Notes on a Minibinder Against a Bacterial Transcriptional Regulator

The target is a transcriptional regulator from bacteria, possibly one domain of it. The site studied here is mostly helical and sets a mixed chemical problem. Nonpolar side chains (L53, L56, V60, L64, I68, I80, V83, M84, V87) lie among lysines (K57, K65, K69, K71, K91) and acids (E61, D81, D85). A binder must cover the greasy patches while giving the charges suitable partners.

Target sequence: MHKGTSHLKQIPQMKKIEGQVRGIIKMIEEERYCIDILHQFKAVQSALNTVELKILKSHVEGCLKDSIKCKDSDRTQELIDEVMDIVTKVKKGRL

The binder is an 83-residue minibinder. Its first helix carries a row of nonpolar residues towards the target, and its second helix adds a mixed group that includes R53, M54, R57 and F58.

Starting binder sequence: NNEEDLTEEEVDEIFEIVKEIYKVIVKLAKKVAEEGEVDEEYVRDNLYKTAARMLRRFLAAINSEELKEKVKEKFEEFLEEVQ

Predicted structure:
């Protein structure tokens, strides 16, 4: 099988997240208030979840386009099974 | 023996993701039909099969009958909105 859609478009946001993590390191070094640090953790987690969802959406779009065009219903259902396994098994409610 | 059970919060989070994925599929299928590569009957059948399979797989991951029923009702409401 081909590997699917490129995800290069997500690199800028990942670089931003990298900077946010370095910001948390700086806050720890500066001995900032614990709750302020934890709020930044939540911001990073939210940003990562956004990128994960974008990657999953791009994967779905890239993989299903051909199966729909070719009327390959079995292949479409295989791709749906793969997606649902990721969503329900691996992430336990978060991507 | 239920440590693998999905919590209500996890089910809610999964449901939001499932809705986003199905919306992508609907948009893609409509675009393919508009380009004339498949007819509308095939698109409608494909979307119905996809929704049914997504629901079946989602429900299989849930042990709580109460949460299963909640998901069924909310998914059917969602399908009416997106159709």
């Amino acid at each position: 099988m081909h590997k699917g859609t490129s995800h290069l478009k997500q690199i800028p946001q990942m670089k931003k997240i990298e900077g946010q993590v370095r910001g948390i390191i700086k806050m720890i070094e500066e001995e900032r208030y614990c709750i302020d640090i934890l709020h930044q953790f939540k911001a990073v987690q939210s940003a990562l979840n956004t990128v994960e969802l974008k990657i999953l959406k791009s994967h779905v779009e890239g993989c299903l386009k051909d199966s729909i065009k070719c009327k390959d219903s079995d292949r479409t259902q295989e791709l749906i099974d793969e997606v649902m396994d990721i969503v329900t098994k691996v992430k336990k409610g978060r991507l | 023996n239920n440590e693998e059970d999905l919590t209500e919060e996890e089910v809610d989070e999964i449901f939001e993701i499932v809705k986003e994925i199905y919306k992508v599929i609907v948009k893609l299928a409509k675009k393919v039909a508009e380009e004339g590569e498949v007819d509308e009957e095939y698109v409608r059948d494909n979307l119905y099969k996809t929704a049914a399979r997504m629901l079946r797989r989602f429900l299989a991951a849930i042990n709580s009958e109460e949460l299963k029923e909640k998901v069924k009702e909310k998914f059917e409401e969602f399908l009416e909105e997106v159709q």

Structures and binding effects alike were computed, and nothing here was measured. Each variant was compared with the parent sequence, meaning the best design so far.

1. The first variant was L28V/R57K. In the parent sequence, L28 on the binder's first helix touched target E61, L64, K65 and I68. R57, on the second helix, lay against D81 and M84 and formed a salt bridge with D81. The pair was favored by the calculation, and both mutations were carried forward. V28 kept E61, L64 and K65 but lost I68, while K57 of the binder held D81 and M84 and moved its salt bridge to D85. Both mutations conserved character, nonpolar at 28 and positive at 57, which may be why the smaller side chains were tolerated; the separate contributions are unknown.

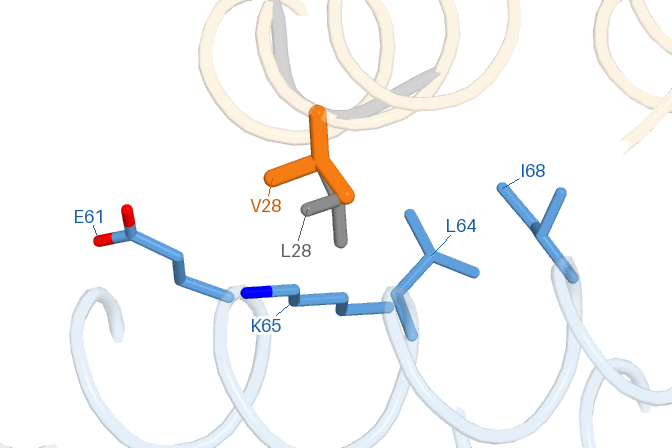
Close-up of L28V, with the old side chain in gray, the new one in orange and target residues E61, L64, K65 and I68 in blue. The close-ups each come from a single predicted structure, whose polar contacts are dashed; only those that persist from model to model count as bonds in the text.

2. Next came V24R/N46M. V24, on the first helix, touched target K57 and E61; N46, on the second, made only slight contact with I68 and T76. This variant was disfavored by the calculation, and the parent sequence stood. R24 formed a salt bridge with E61 but lost target K57, and nearby I21 lost K57 and V60. M46 made fuller contact with I68 and T76. A likely reason is that a large charged side chain replaced a small nonpolar one at position 24, though N46M was changed at the same time.

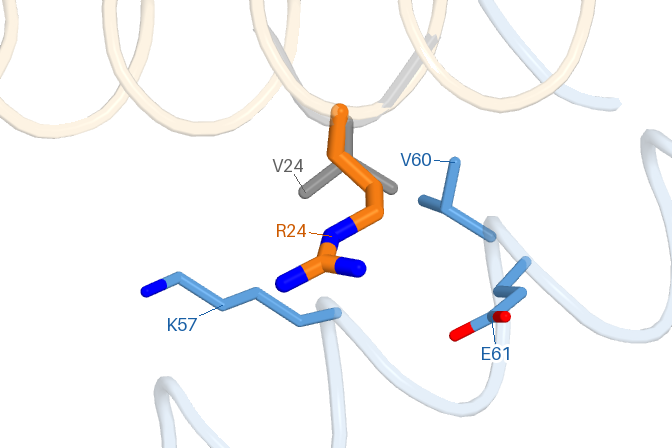
Close-up of V24R with target residues K57, V60 and E61.

3. The variant E4W/V28E changed the N-terminal loop and the first helix. E4 contacted target R94 and formed a salt bridge with it; V28 lay against E61, L64 and K65. The calculation disfavored the pair, so neither mutation was kept. W4 had only a faint contact with K92, and E28 retained E61 alone. Two acids now faced each other there, and their repulsion probably contributed, although the loss at position 4 cannot be separated from it.

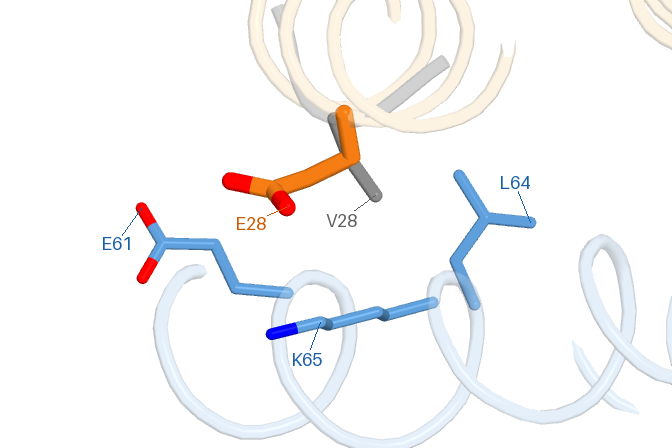
Close-up of V28E with target residues E61, L64 and K65.

4. Four mutations were combined in E4K/I17L/V24I/N46S. E4 had its salt bridge with target R94, I17 touched V87 and K91, V24 touched target K57 and E61, and N46 grazed I68 and T76. Together they were disfavored by the calculation, and the parent sequence was unchanged. K4 found no steady partner. L17 kept V87 and exchanged K91 for L53, while I24 and S46 preserved the earlier contacts. Unmutated I21 lost target L56 and K57, and that reduced nonpolar contact may be part of the cause. No single mutation can be blamed.

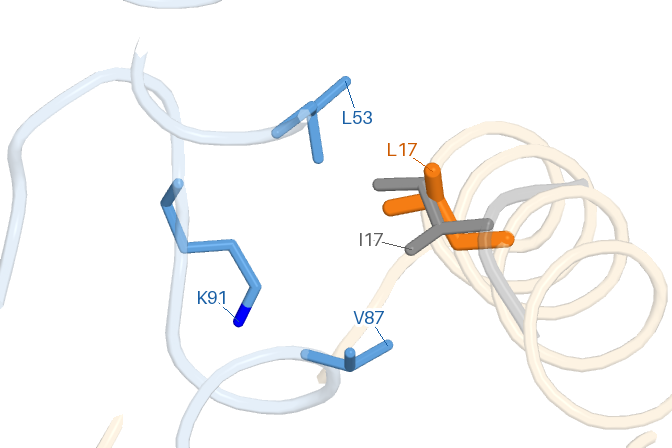
Close-up of I17L with target residues L53, V87 and K91.

5. The variant E4Q/L6K/N46V/E69A touched both ends of the binder and its second helix. E4 held R94 by a salt bridge, L6 in the same loop lay against K92, N46 brushed I68 and T76, and E69 on the third helix had no steady target contact. This set was favored by the calculation, and all four mutations entered the parent sequence. Q4 lost its partner, but the K6 side chain formed a hydrogen bond to the backbone of T88, and V46 settled against I68, which Y42 now reached too. I17 lost K91. The added polar and nonpolar contacts may have outweighed the lost salt bridge; the credit cannot be divided.

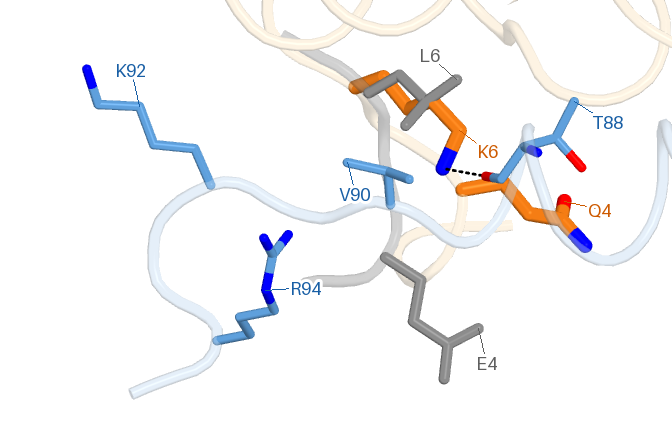
Close-up of L6K and E4Q with target residues T88, V90, K92 and R94.

6. E37I/L59E followed. E37, in the loop after the first helix, lay against target K69, whereas L59 on the second helix had no steady target contact. The calculation strongly disfavored this variant, which was set aside. I37 still touched K69, and E59 remained without a partner. Elsewhere, K6 lost its hydrogen bond to T88, I14 lost T88 and I21 lost V60, while I17 regained K91 and E35 formed a salt bridge with K69. These modest shifts do not explain so large an effect.

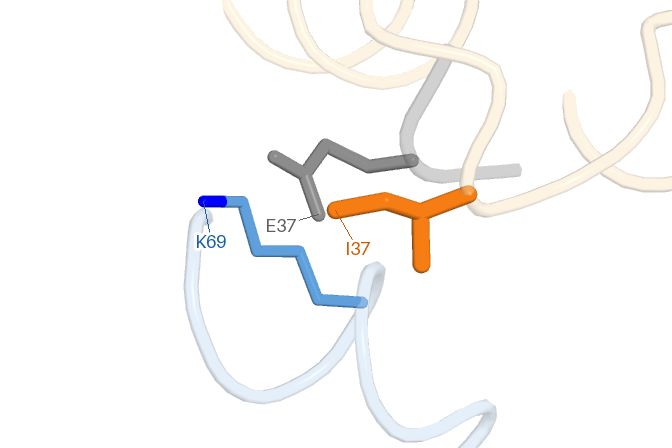
Close-up of E37I with target residue K69.

7. The variant E10Q/V18W/R53T/A61N altered both interface helices. E10 made slight contact with target K91, V18 lay on M84, and A61 touched T88. R53 was busier, with a hydrogen bond to Q77, contact with I80 and a salt bridge with D81. Strongly disfavored by the calculation, the variant left the parent sequence as it was. W18 still met M84, Q10 had no steady contact, and N61 only skimmed T88. T53 kept Q77 and I80 but lost D81. Losing every contact with that acid is one plausible cause, with three other mutations also in play.

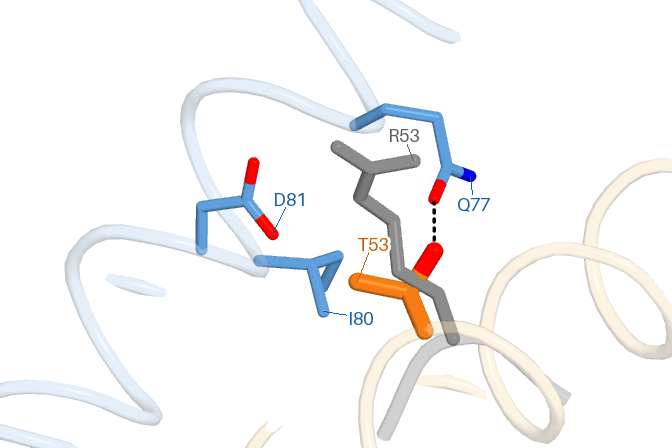
Close-up of R53T with target residues Q77, I80 and D81.

8. K6F/I17K/E37I/D45K came next. The K6 side chain bonded to the backbone of target T88, I17 touched V87, E37 lay against K69, and D45 on the second helix had no steady contact. The variant was neither favored nor disfavored by the calculation, and the parent sequence was retained. F6 lost the hydrogen bond and made only light contact with T88. K17 kept V87 and added L53, I37 kept K69, and K45 stayed free. The carbon chain of K17 may have stood in for isoleucine against V87.

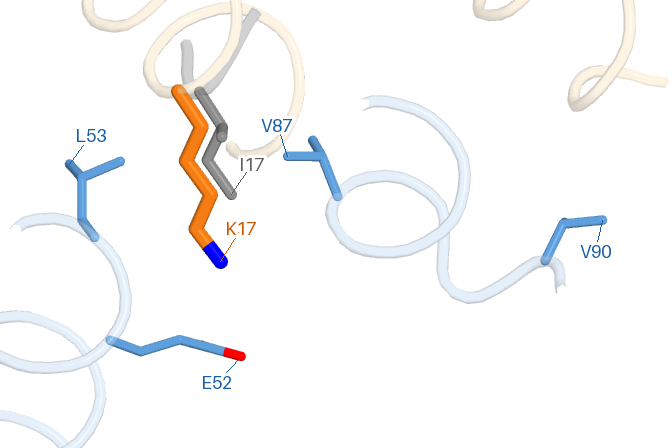
Close-up of I17K with target residues E52, L53, V87 and V90.

9. The variant was K23R/E37I/T50S/K74M. K23 on the first helix and K74 on the third had no steady target contact; E37 touched K69, and T50 on the second helix touched I80. The calculation gave essentially no change, and nothing was carried forward. R23 and M74 stayed without partners, while I37 and S50 kept K69 and I80. V24 gained V60, but Y42 lost I68 and R53 lost its hydrogen bond to Q77. Serine is small and polar like threonine, which probably made T50S a mild change.

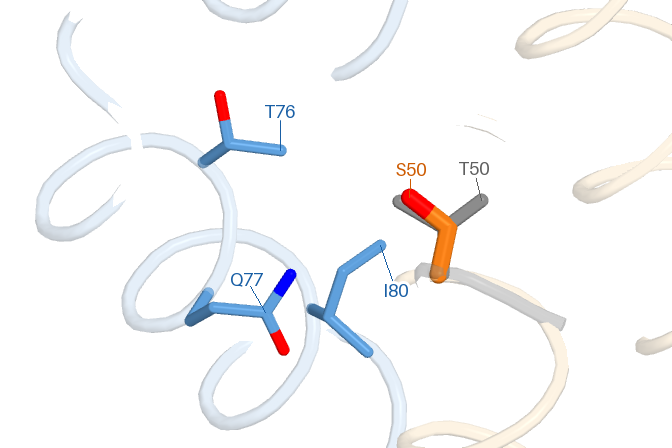
Close-up of T50S with target residues T76, Q77 and I80.

10. E37I was then paired with N63K. E37 lay against target K69, and N63, in a loop, had no steady target contact. By the calculation this variant was neither favored nor disfavored, so the parent sequence remained. I37 still touched K69 and K63 reached nothing on the target. Isoleucine can plausibly rest against the carbon chain of a lysine, which would replace the attraction of opposite charges with nonpolar contact.

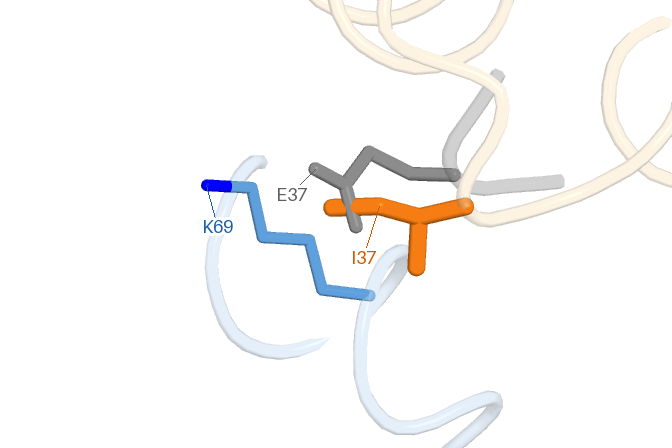
Close-up of E37I with target residue K69.

11. In K27E/L59E, neither original residue, on the first and second helices respectively, had a steady target contact. The outcome was level: the calculation neither favored nor disfavored the pair, and it was not adopted. E27 and E59 also lacked target partners. Elsewhere, E10 formed a salt bridge with K91, the E13 side chain bonded to the backbone of K92, and I14 gained V87. The absence of direct contact at both mutated positions fits the small effect. L59E had also been part of the strongly disfavored E37I/L59E, a difference the contacts leave unexplained.

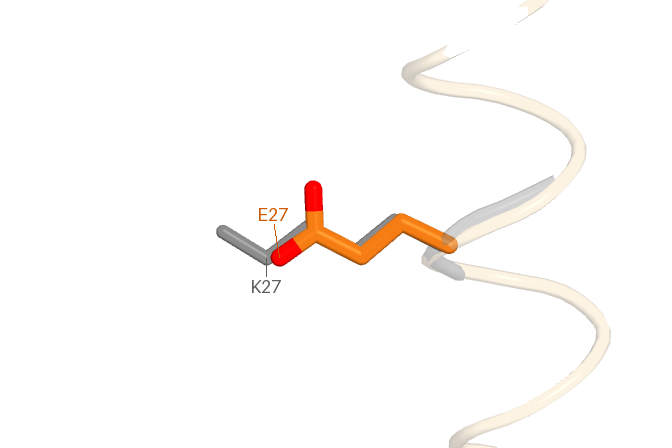
Close-up of K27E, with no target residue close enough to be drawn.

12. The variant K6N/V24D/A29W/T50I combined one loop mutation with three on the helices. K6 bonded to the backbone of target T88, V24 touched target K57 and E61, A29 made slight contact with I68, and T50 lay against I80. It was strongly disfavored by the calculation and discarded. N6 lost its contact, D24 formed a salt bridge with target K57, W29 pressed on I68, and I50 added T76 to I80. I21 lost L56 and V60, and V28 lost K65. Placing a charge where valine had been is a likely contributor, despite the new salt bridge, but the four effects are entangled.

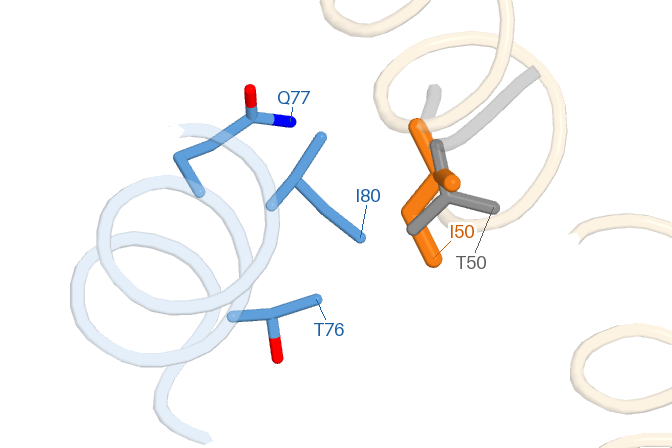
Close-up of T50I with target residues T76, Q77 and I80.

13. E10L/V24G changed two first-helix positions. E10 made slight contact with target K91, and V24 covered target K57 and E61. The calculation disfavored the variant, and the parent sequence stayed in place. L10 gained K91, R94 and L95, but G24 retained only a trace of E61. K6 lost its hydrogen bond to T88, I21 lost V60 and V28 lost L64, while I25 gained V60. Glycine has no side chain to replace valine's nonpolar surface, which may have cost more than L10 returned.

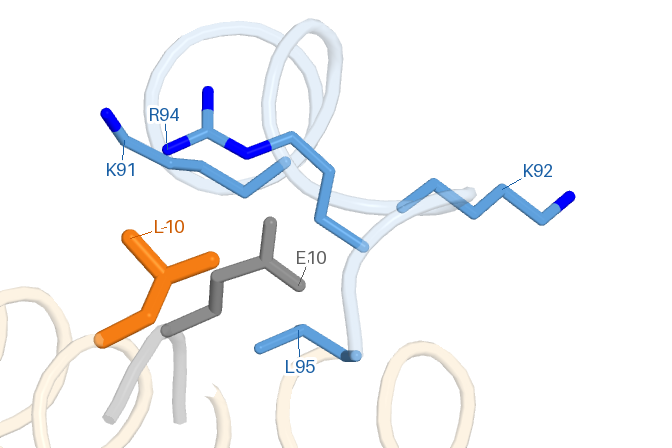
Close-up of E10L with target residues K91, K92, R94 and L95.

14. For E13Q/I17T, also on the first helix, E13 had no steady target contact in the parent sequence, and I17 touched V87. The result was indistinguishable from the parent sequence, neither favored nor disfavored by the calculation, and neither mutation was kept. Q13 stayed free and T17 still met V87. Threonine retains a methyl group, which may suffice for this contact.

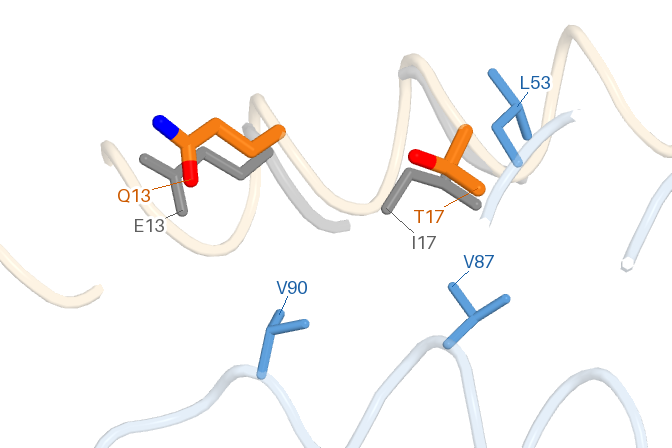
Close-up of I17T and E13Q with target residues L53, V87 and V90.

15. I21Y/K57F placed an aromatic residue on each of the two interface helices. I21 touched target L56, K57, V60 and V83; the binder's K57 lay on D81 and M84 and formed a salt bridge with D85. Together they were disfavored by the calculation, and the parent sequence was kept. Y21 held all its old contacts, added V87, and made side-chain hydrogen bonds to the backbone of L53 and K57 on the target. F57 touched D81, M84 and D85 without a salt bridge, and E20 lost its own with target K57. Those two lost charge pairs may have outweighed the gains.

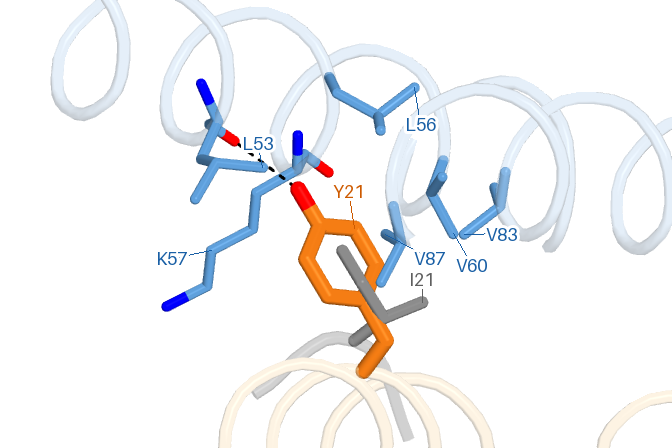
Close-up of I21Y with target residues L53, L56, K57, V60, V83 and V87.

16. The variant E9W/R53Q left E9, on the first helix, without its earlier freedom from target contact, and replaced R53, which held Q77, I80 and D81. The calculation neither favored nor disfavored it, and the parent sequence did not change. W9 now lay against K92. Q53 kept Q77 and I80, bonded through its side chain to the backbone of Q77, and exchanged the salt bridge with D81 for a hydrogen bond. Glutamine's polar side chain probably preserved enough of arginine's role.

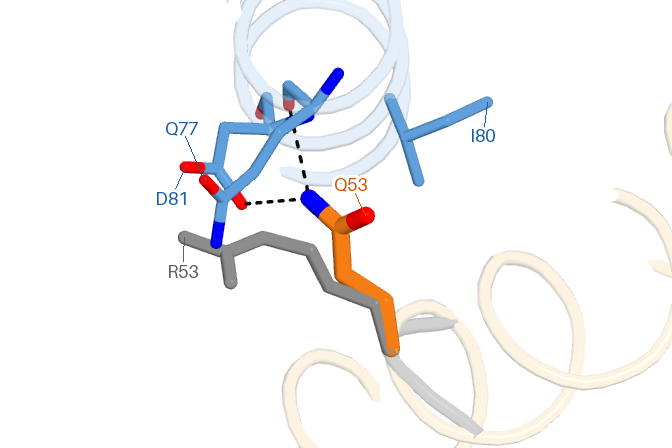
Close-up of R53Q with target residues Q77, I80 and D81.

17. The last variant was E3L/V18L/I21N/V46A. E3, in the N-terminal loop, had no steady target contact; V18 lay on M84, I21 on target L56, K57, V60 and V83, and V46 on I68. It was strongly disfavored by the calculation, and the parent sequence stood. The model did not place this binder reliably on the target, so no new contacts can be described. Polar asparagine in the nonpolar setting of I21 is a plausible contributor, but the other mutations may share the blame.

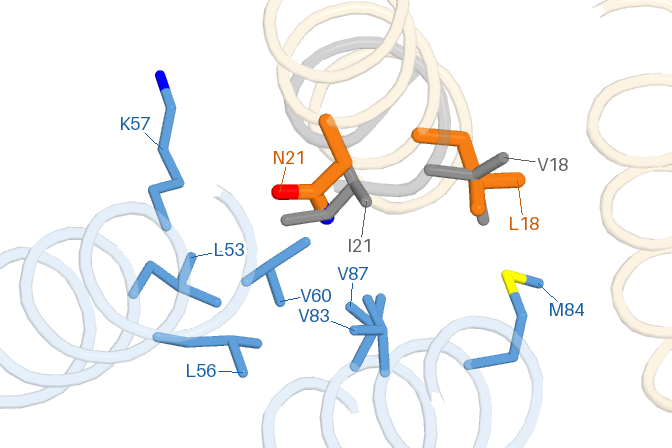
Close-up of I21N and V18L with target residues L53, L56, K57, V60, V83, M84 and V87.

The best design overall was the parent sequence set by the fifth variant. It differs from the start by E4Q, L6K, L28V, N46V, R57K and E69A, and was favored over it by the calculation.

Final binder sequence: NNEQDKTEEEVDEIFEIVKEIYKVIVKVAKKVAEEGEVDEEYVRDVLYKTAARMLRKFLAAINSEELKAKVKEKFEEFLEEVQ

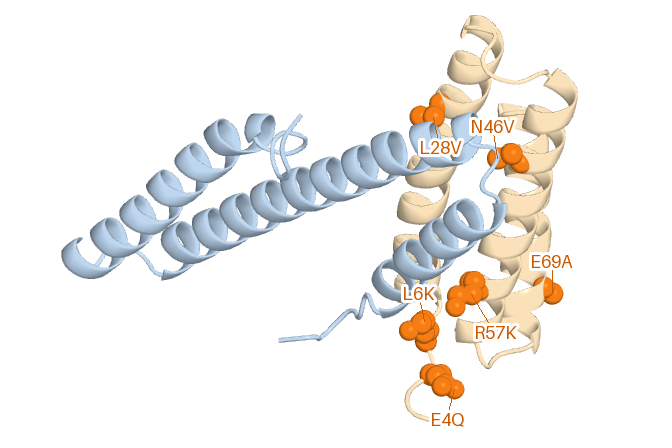
The whole final complex, with the target in pale blue, the binder in pale orange and the side chains that differ from the start as orange spheres.

What this target wants from a binder, as far as the predictions show, is a nonpolar first helix flanked by well-placed charges. I21, V24 and V28 carry much of that face, against target L56, V60, L64 and the carbon chains of K57 and K65. The predictions favor keeping valine at 24: arginine, isoleucine, aspartate and glycine all appeared in disfavored variants, though always with other mutations. At 28, valine came with a favored pair and glutamate, close to target E61, with a disfavored one. V18 is best left alone, since tryptophan and leucine there both came in strongly disfavored sets. Position 17 looks more forgiving, as lysine and threonine both kept V87 in variants that changed little.

On the second helix, the predictions favor a side chain at 53 that can reach D81: glutamine was tolerated, while threonine, which lost that contact, was in a strongly disfavored set. A positive residue at 57 suits D81 and D85, and valine at 46 suits I68. Lysine at 6 offers a hydrogen bond to T88, but phenylalanine's neutral showing suggests that bond is not essential. Position 37 accepted isoleucine in three variants of little effect, with one strongly disfavored exception alongside L59E. What to avoid is acid beside E61, polar or charged replacements in the nonpolar row at 21, 24 and 28, and the loss of partners for D81 and D85. Because most mutations were tested in company, these remain leads to test singly.